Q: The target is a bacterial DNA alkylation repair enzyme.

Its sequence: MLQGLVIGSIKQAPQEKLPLIAQFIPKIDNWSVCDSFCSGLKFTKTNQALVWDFLQPYCQSTNAYDVRFAVVILLNYYVDEQYIQKTLQLLDDISHEDYYVKMALAWAVSICYIKMPKQTMPYLKNNHLDLFTYNKALQKITESLRIDADTKQIIRAMRRK

The starting minibinder: QSSSSESEKIRARIAFLDEMIKAIRKAAKSAPGSSEEYEEFLETEHQRLLWWKEELEDELDQQ

A: Every structure and every effect on binding discussed here comes from computational prediction rather than measurement.

Q: How is the E39F candidate predicted to rank against the starting design?

A: About level. Binder position 39, in the second helix, trades an acid for an aromatic ring. Neither version settles into a reliable placement on the target, so there are no contacts to compare. The start remains the running best.

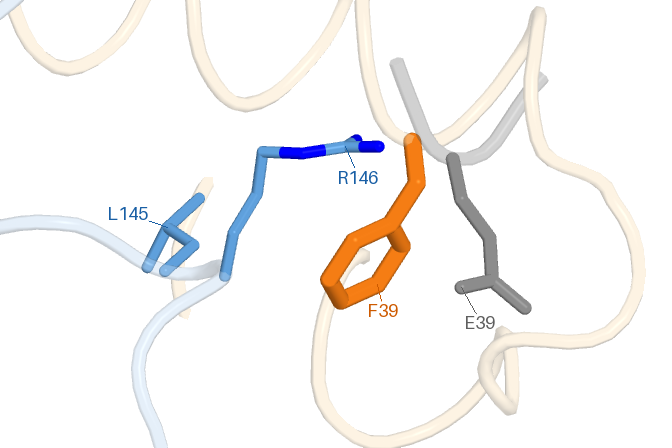
E39F near target L145 and R146, with the old side chain in gray, the new one in orange and target residues in blue. In every panel, a dashed line is a polar contact in that particular model; only those that persist from model to model count as bonds in the text.

Q: Is L42W predicted to be a better binder, a worse one, or equivalent?

A: Roughly equivalent. Tryptophan offers more hydrophobic surface than leucine at this second-helix position, but the docking stays uncertain, and the mutation is not kept.

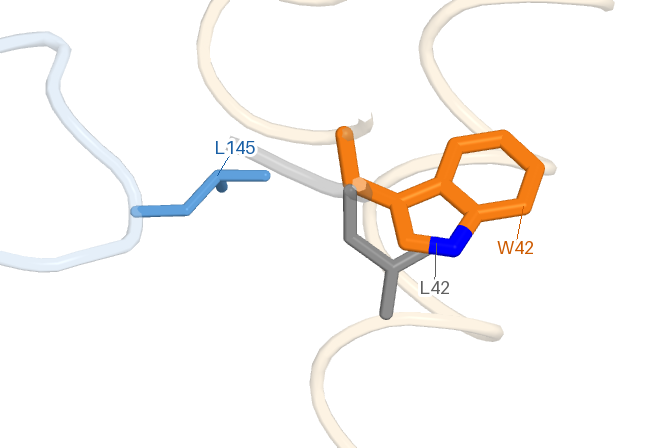
L42W with target L145.

Q: What happens to predicted affinity with L56F and D58I together?

A: It holds about steady. Both make the far end of the second helix more hydrophobic, yet no dependable binding arrangement emerges. Neither is carried forward.

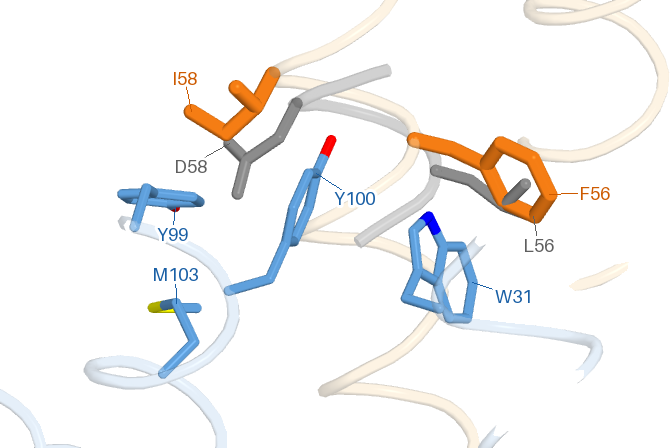
L56F and D58I with target W31, Y99, Y100 and M103.

Q: Where is E59K expected to rank against the running best?

A: About level. Reversing this charge near the binder's C-terminus leaves its placement unresolved, so E59 stays.

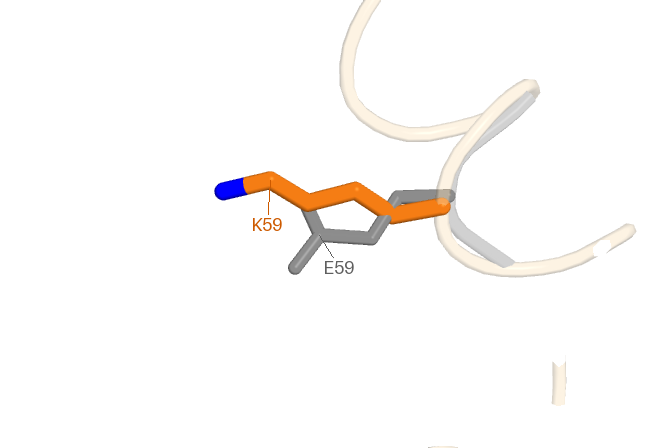
E59K, with the old binder overlaid on the new pose and no target residue near enough to draw.

Q: Do E39I and E54Y make a better, worse or equivalent binder in the prediction?

A: A worse one. Two acids in the second helix give way to a branched hydrophobe and an aromatic ring. Without a trustworthy complex before or after, contacts cannot explain the decline or assign it to either mutation. Both are dropped.

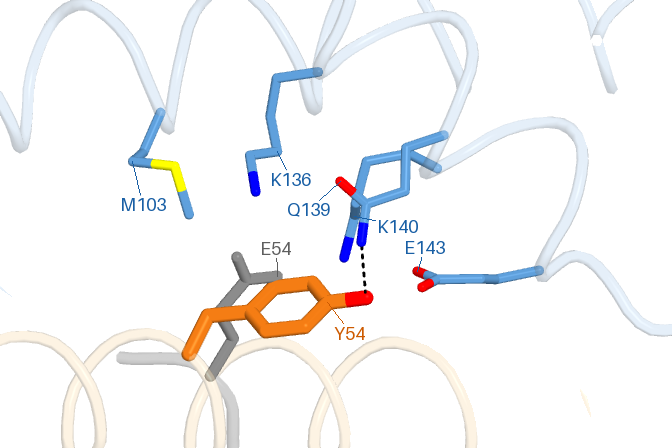
E54Y with target M103, K136, Q139, K140 and E143.

Q: How does predicted affinity respond to Q47N with E54P?

A: It falls. Asparagine shortens the side chain at binder position 47, and proline tends to disrupt a helix, which could be the cost at 54. The docking is still uncertain and the mutations come together, so that is only a guess. The start is retained.

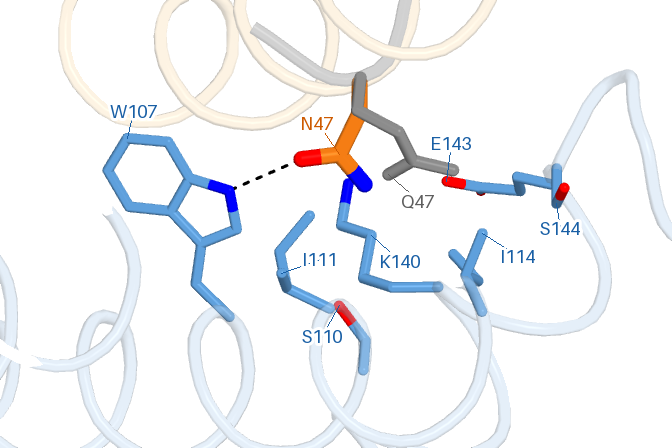
Q47N with target W107, S110, I111, I114, K140, E143 and S144.

Q: How should E43V rank against the running best, as modelled?

A: Above it. The binder now takes up a well-defined position, with its second helix along the target and V43 resting against target R146. An arginine has a hydrocarbon stem that a small hydrophobic residue can cover, which may help anchor this end of the helix. The candidate becomes the running best.

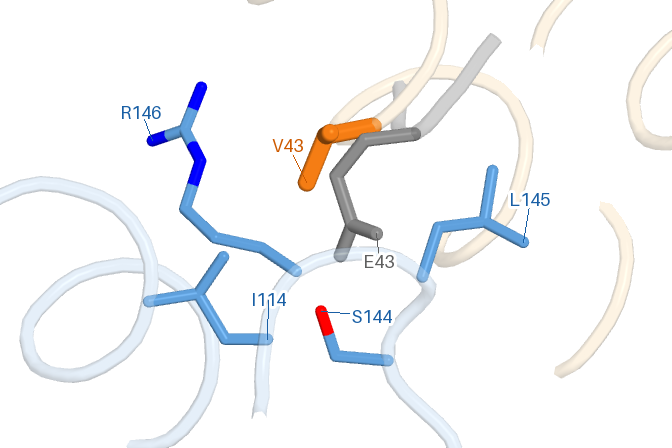
E43V with target I114, S144, L145 and R146.

Q: Is E55N computed to bind better, worse or equivalently?

A: Better. Binder E55 lies against target W31, Y100 and M103 and forms a salt bridge with R68, but it also sits close to the target's negatively charged D35. Asparagine keeps the contacts with W31 and Y100, while giving up M103, the salt bridge and the repulsion. A neutral residue apparently suits this partly aromatic, mixed-charge patch better than an acid. N55 is carried forward.

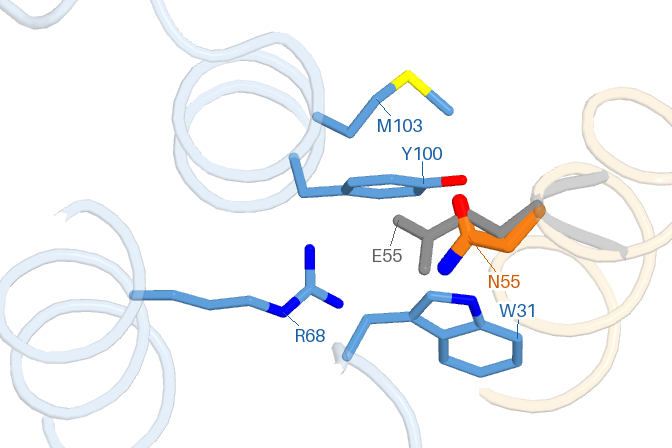
E55N with target W31, R68, Y100 and M103.

Q: What do L42Y and R48A do to predicted affinity?

A: It drops sharply, and the binder loses its defined placement. In the running best, L42 only grazes target L145, while R48 lies against target W107. Alanine is too short to cover that ring, a plausible cause, though the tyrosine could also contribute. Both are discarded.

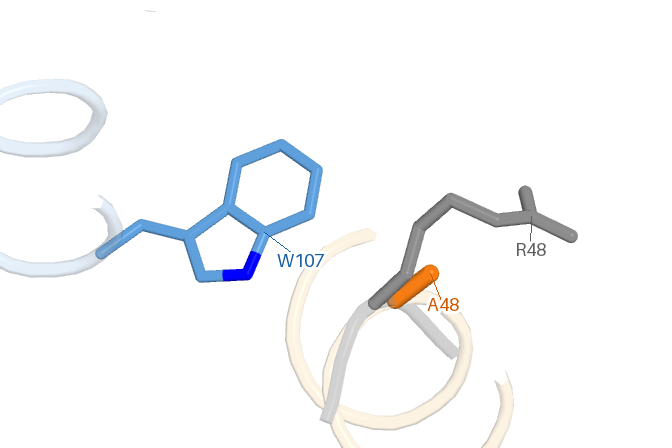
R48A with target W107.

Q: Where does the prediction place R48K relative to the running best?

A: Above it. Lysine lies against target W107 as arginine does, keeping a long, positively charged side chain by the aromatic ring. Elsewhere, binder E40 loses its salt bridge with target R146, so the contacts do not account for the gain. K48 is kept.

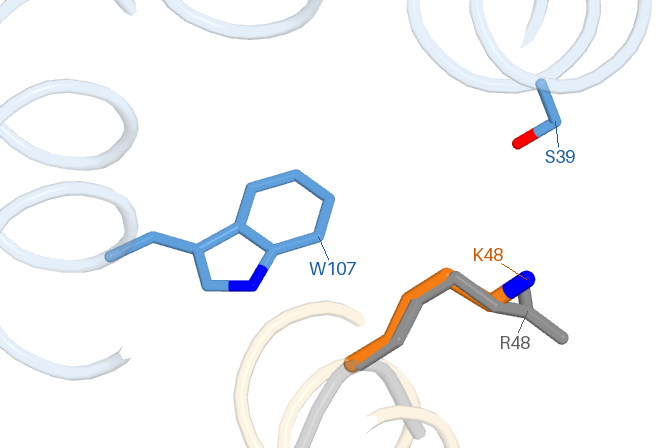
R48K with target S39 and W107.

Q: Is L50F expected to be better, worse or equivalent as a binder?

A: Far worse. Binder L50 rests against target E143, and with phenylalanine there the complex is no longer reliably defined. The larger, rigid ring may fit poorly beside that acidic residue. Leucine stays.

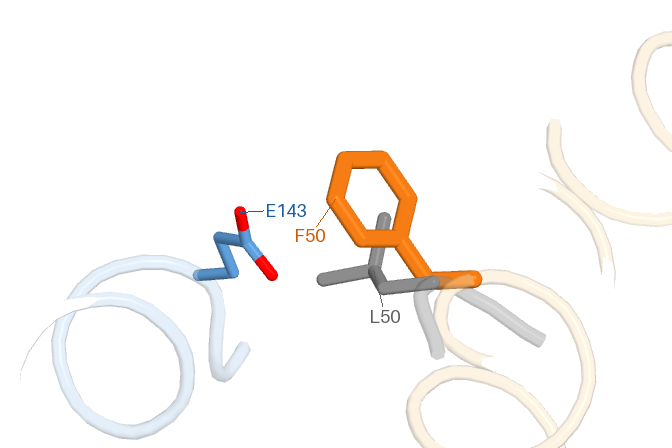
L50F with target E143.

Q: How does predicted affinity change with D58H?

A: It rises. Binder D58 touches target Y99 and hydrogen-bonds to it. Histidine gives up the bond but contacts both Y99 and Y100, suggesting that a ring suits this pair of tyrosines. Further along the helix, binder E40 regains its salt bridge with target R146, binder T44 meets target I111, and binder L50 meets target K140. The benefit may therefore include better seating of the whole helix. H58 joins the running best.

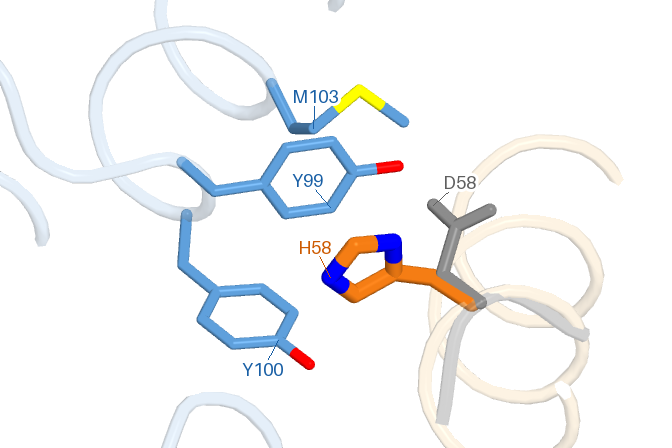
D58H with target Y99, Y100 and M103.

Q: How is E59D predicted to rank against the running best?

A: About level. Binder E59 hydrogen-bonds to target W31, and the shorter aspartate bonds to both W31 and Y100. Meanwhile, binder T44 loses touch with target I111. Either acid seems to serve at this end of the interface, and E59 is retained.

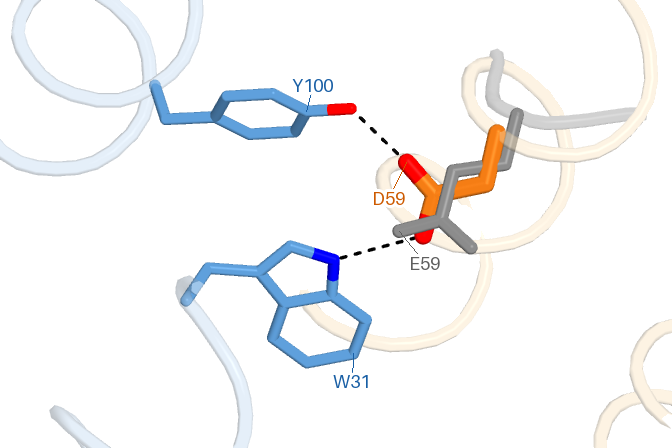
E59D with target W31 and Y100.

Q: Does E54D give a better, worse or equivalent binder, as modelled?

A: Roughly equivalent. Both acids touch target M103 and form salt bridges with target K136 and K140, although aspartate no longer nestles against K136. The charge appears to matter more than the length here. The running best keeps E54.

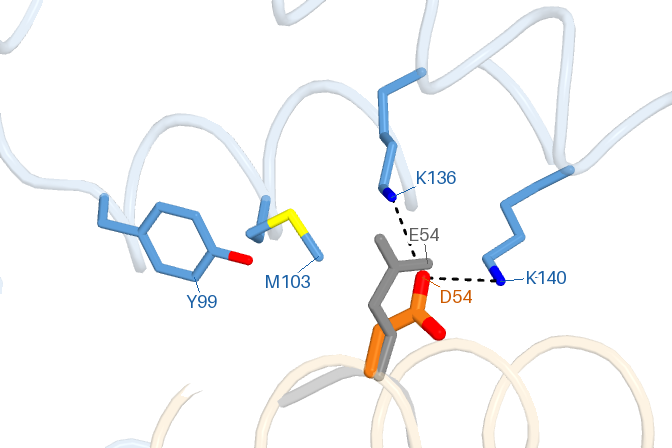
E54D with target Y99, M103, K136 and K140.

Q: What is the predicted effect of H46V on affinity?

A: It falls. Binder H46 leans on target L145, whereas valine makes no lasting contact with the target. Binder R25 comes against L145 instead, and binder E40 against R146. However, the E40 salt bridge with target K115 disappears, as do the contacts of binder L50 with target K140 and binder W51 with target A137. Valine is probably too short to reach the loop, and it is also less favorable in a helix. H46 stays.

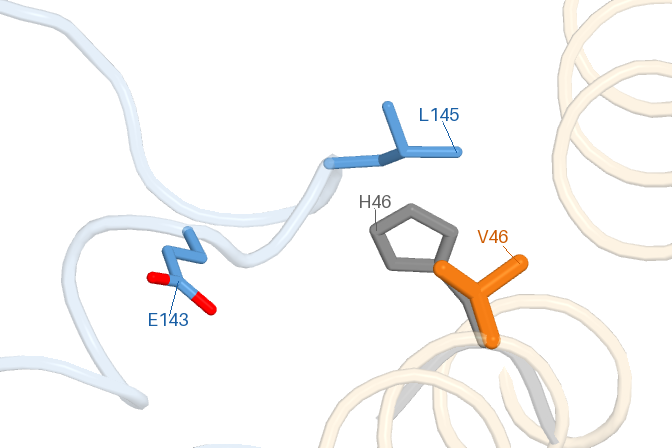
H46V with target E143 and L145.

Q: Where should E40D with N55D rank against the running best, by prediction?

A: Far below it. Binder E40 lies against target K115 and forms salt bridges with K115 and R146, but the shorter D40 keeps only the bridge to R146. Binder D55 still touches target W31 and Y100 and restores the salt bridge with R68, along with the repulsion from D35. Binder T44 also loses target I111 and K115, and binder L50 loses target K140. The result fits the earlier benefit of removing an acid at 55, though the two mutations cannot be separated. Neither is kept.

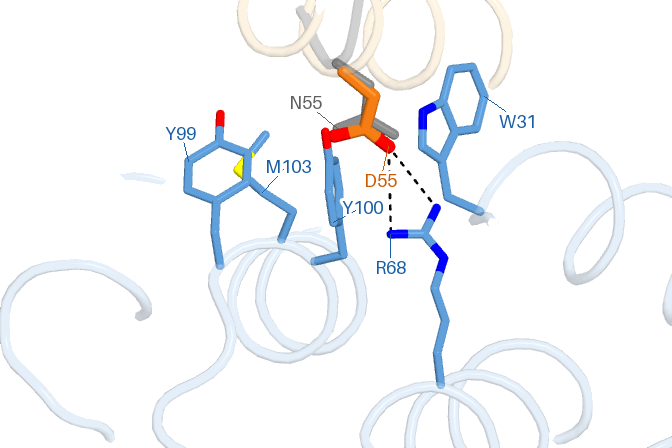
N55D with target W31, R68, Y99, Y100 and M103.

Q: Is Q47Y predicted to bind better, worse or about the same?

A: Far worse. Binder Q47 fits against target I111 and I114 and hydrogen-bonds to the backbone of target K140. Tyrosine retains those interactions, adds contacts with target W107, S110, K140 and S144, and hydrogen-bonds to S110. But binder E40 loses both its packing and its salt bridge with target K115, and binder T44 loses target I111. The bulky ring may gain its own contacts by pushing the neighboring helical turns out of place. Glutamine is retained.

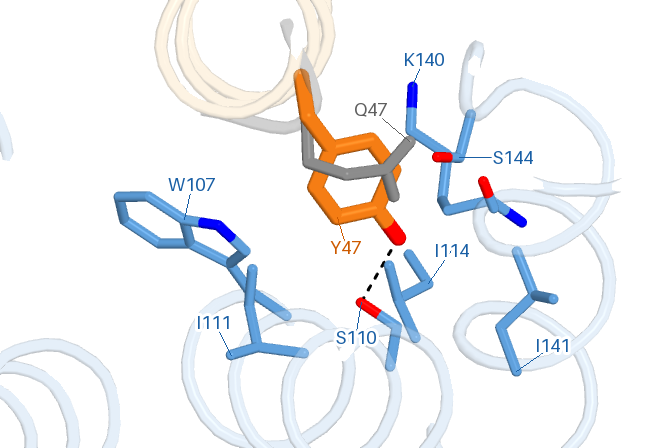
Q47Y with target W107, S110, I111, I114, K140, I141 and S144.

Q: How does predicted affinity respond to T44L with W51F?

A: It rises. Binder L44 touches target I111 and K115 as threonine does, with a more hydrophobic side chain that favors a helix. Binder F51 keeps the tryptophan's contacts with target M103, A106, W107 and K140, but loses K136, A137 and the hydrogen bond to S110. Binder E40 also parts from target K115, and binder L50 from target K140. The gain may reflect a more comfortable hydrophobic fit, but the contacts do not establish that, and neither mutation can be credited alone. Both are kept.

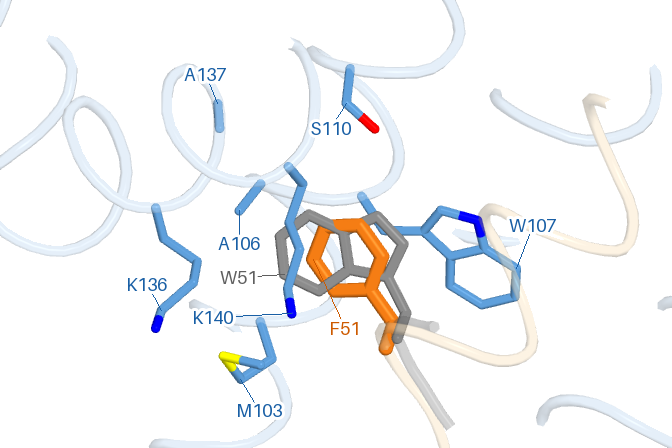
W51F with target M103, A106, W107, S110, K136, A137 and K140.

Q: Which design is best overall?

A: That candidate, carrying E43V, T44L, R48K, W51F, E55N and D58H. It has a well-defined modelled interface and is predicted to bind far better than the start.

Its sequence: QSSSSESEKIRARIAFLDEMIKAIRKAAKSAPGSSEEYEEFLVLEHQKLLFWKENLEHELDQQ

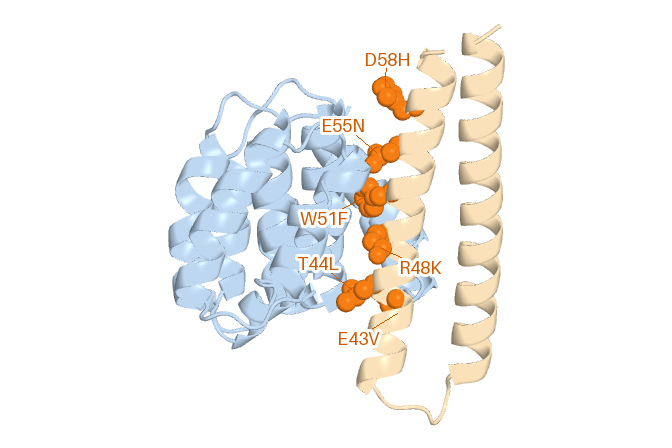
The whole final complex, with the target in pale blue, the binder in pale orange and side chains that differ from the start as orange spheres.

Q: What does this target want from a binder?

A: The predictions favor a helix that presents binder positions 40 to 59 to the target. At its center, F51 sits against target M103, A106, W107 and K140, and a long, basic side chain at 48, preferably lysine, covers target W107. A slim polar residue suits 47, where glutamine touches target I111 and I114 and hydrogen-bonds to S110 and the K140 backbone.

Toward one end, they favor modest hydrophobic residues: V43 on target R146, L44 on target I111 and K115, and L50 beside target E143. Binder H46 supplies the reach to target L145. Acids fit where they meet the target's positive charges, with E40 at R146 and either glutamate or aspartate at 54 by K136 and K140.

At the aromatic end, they favor neutral N55 against target W31 and Y100, and a histidine ring at 58 against target Y99 and Y100. Binder W52, L56 and E59 also gather around target W31, with W52 hydrogen-bonding to target D35.

The predictions argue against bulky rings at 47 or 50, valine at 46, and an acid at 55 near target D35. Alanine at 48 and aspartate at 40 are also suspect, though each appears only alongside another mutation. Throughout, added contacts at one position count for less than how well the whole helix appears to sit.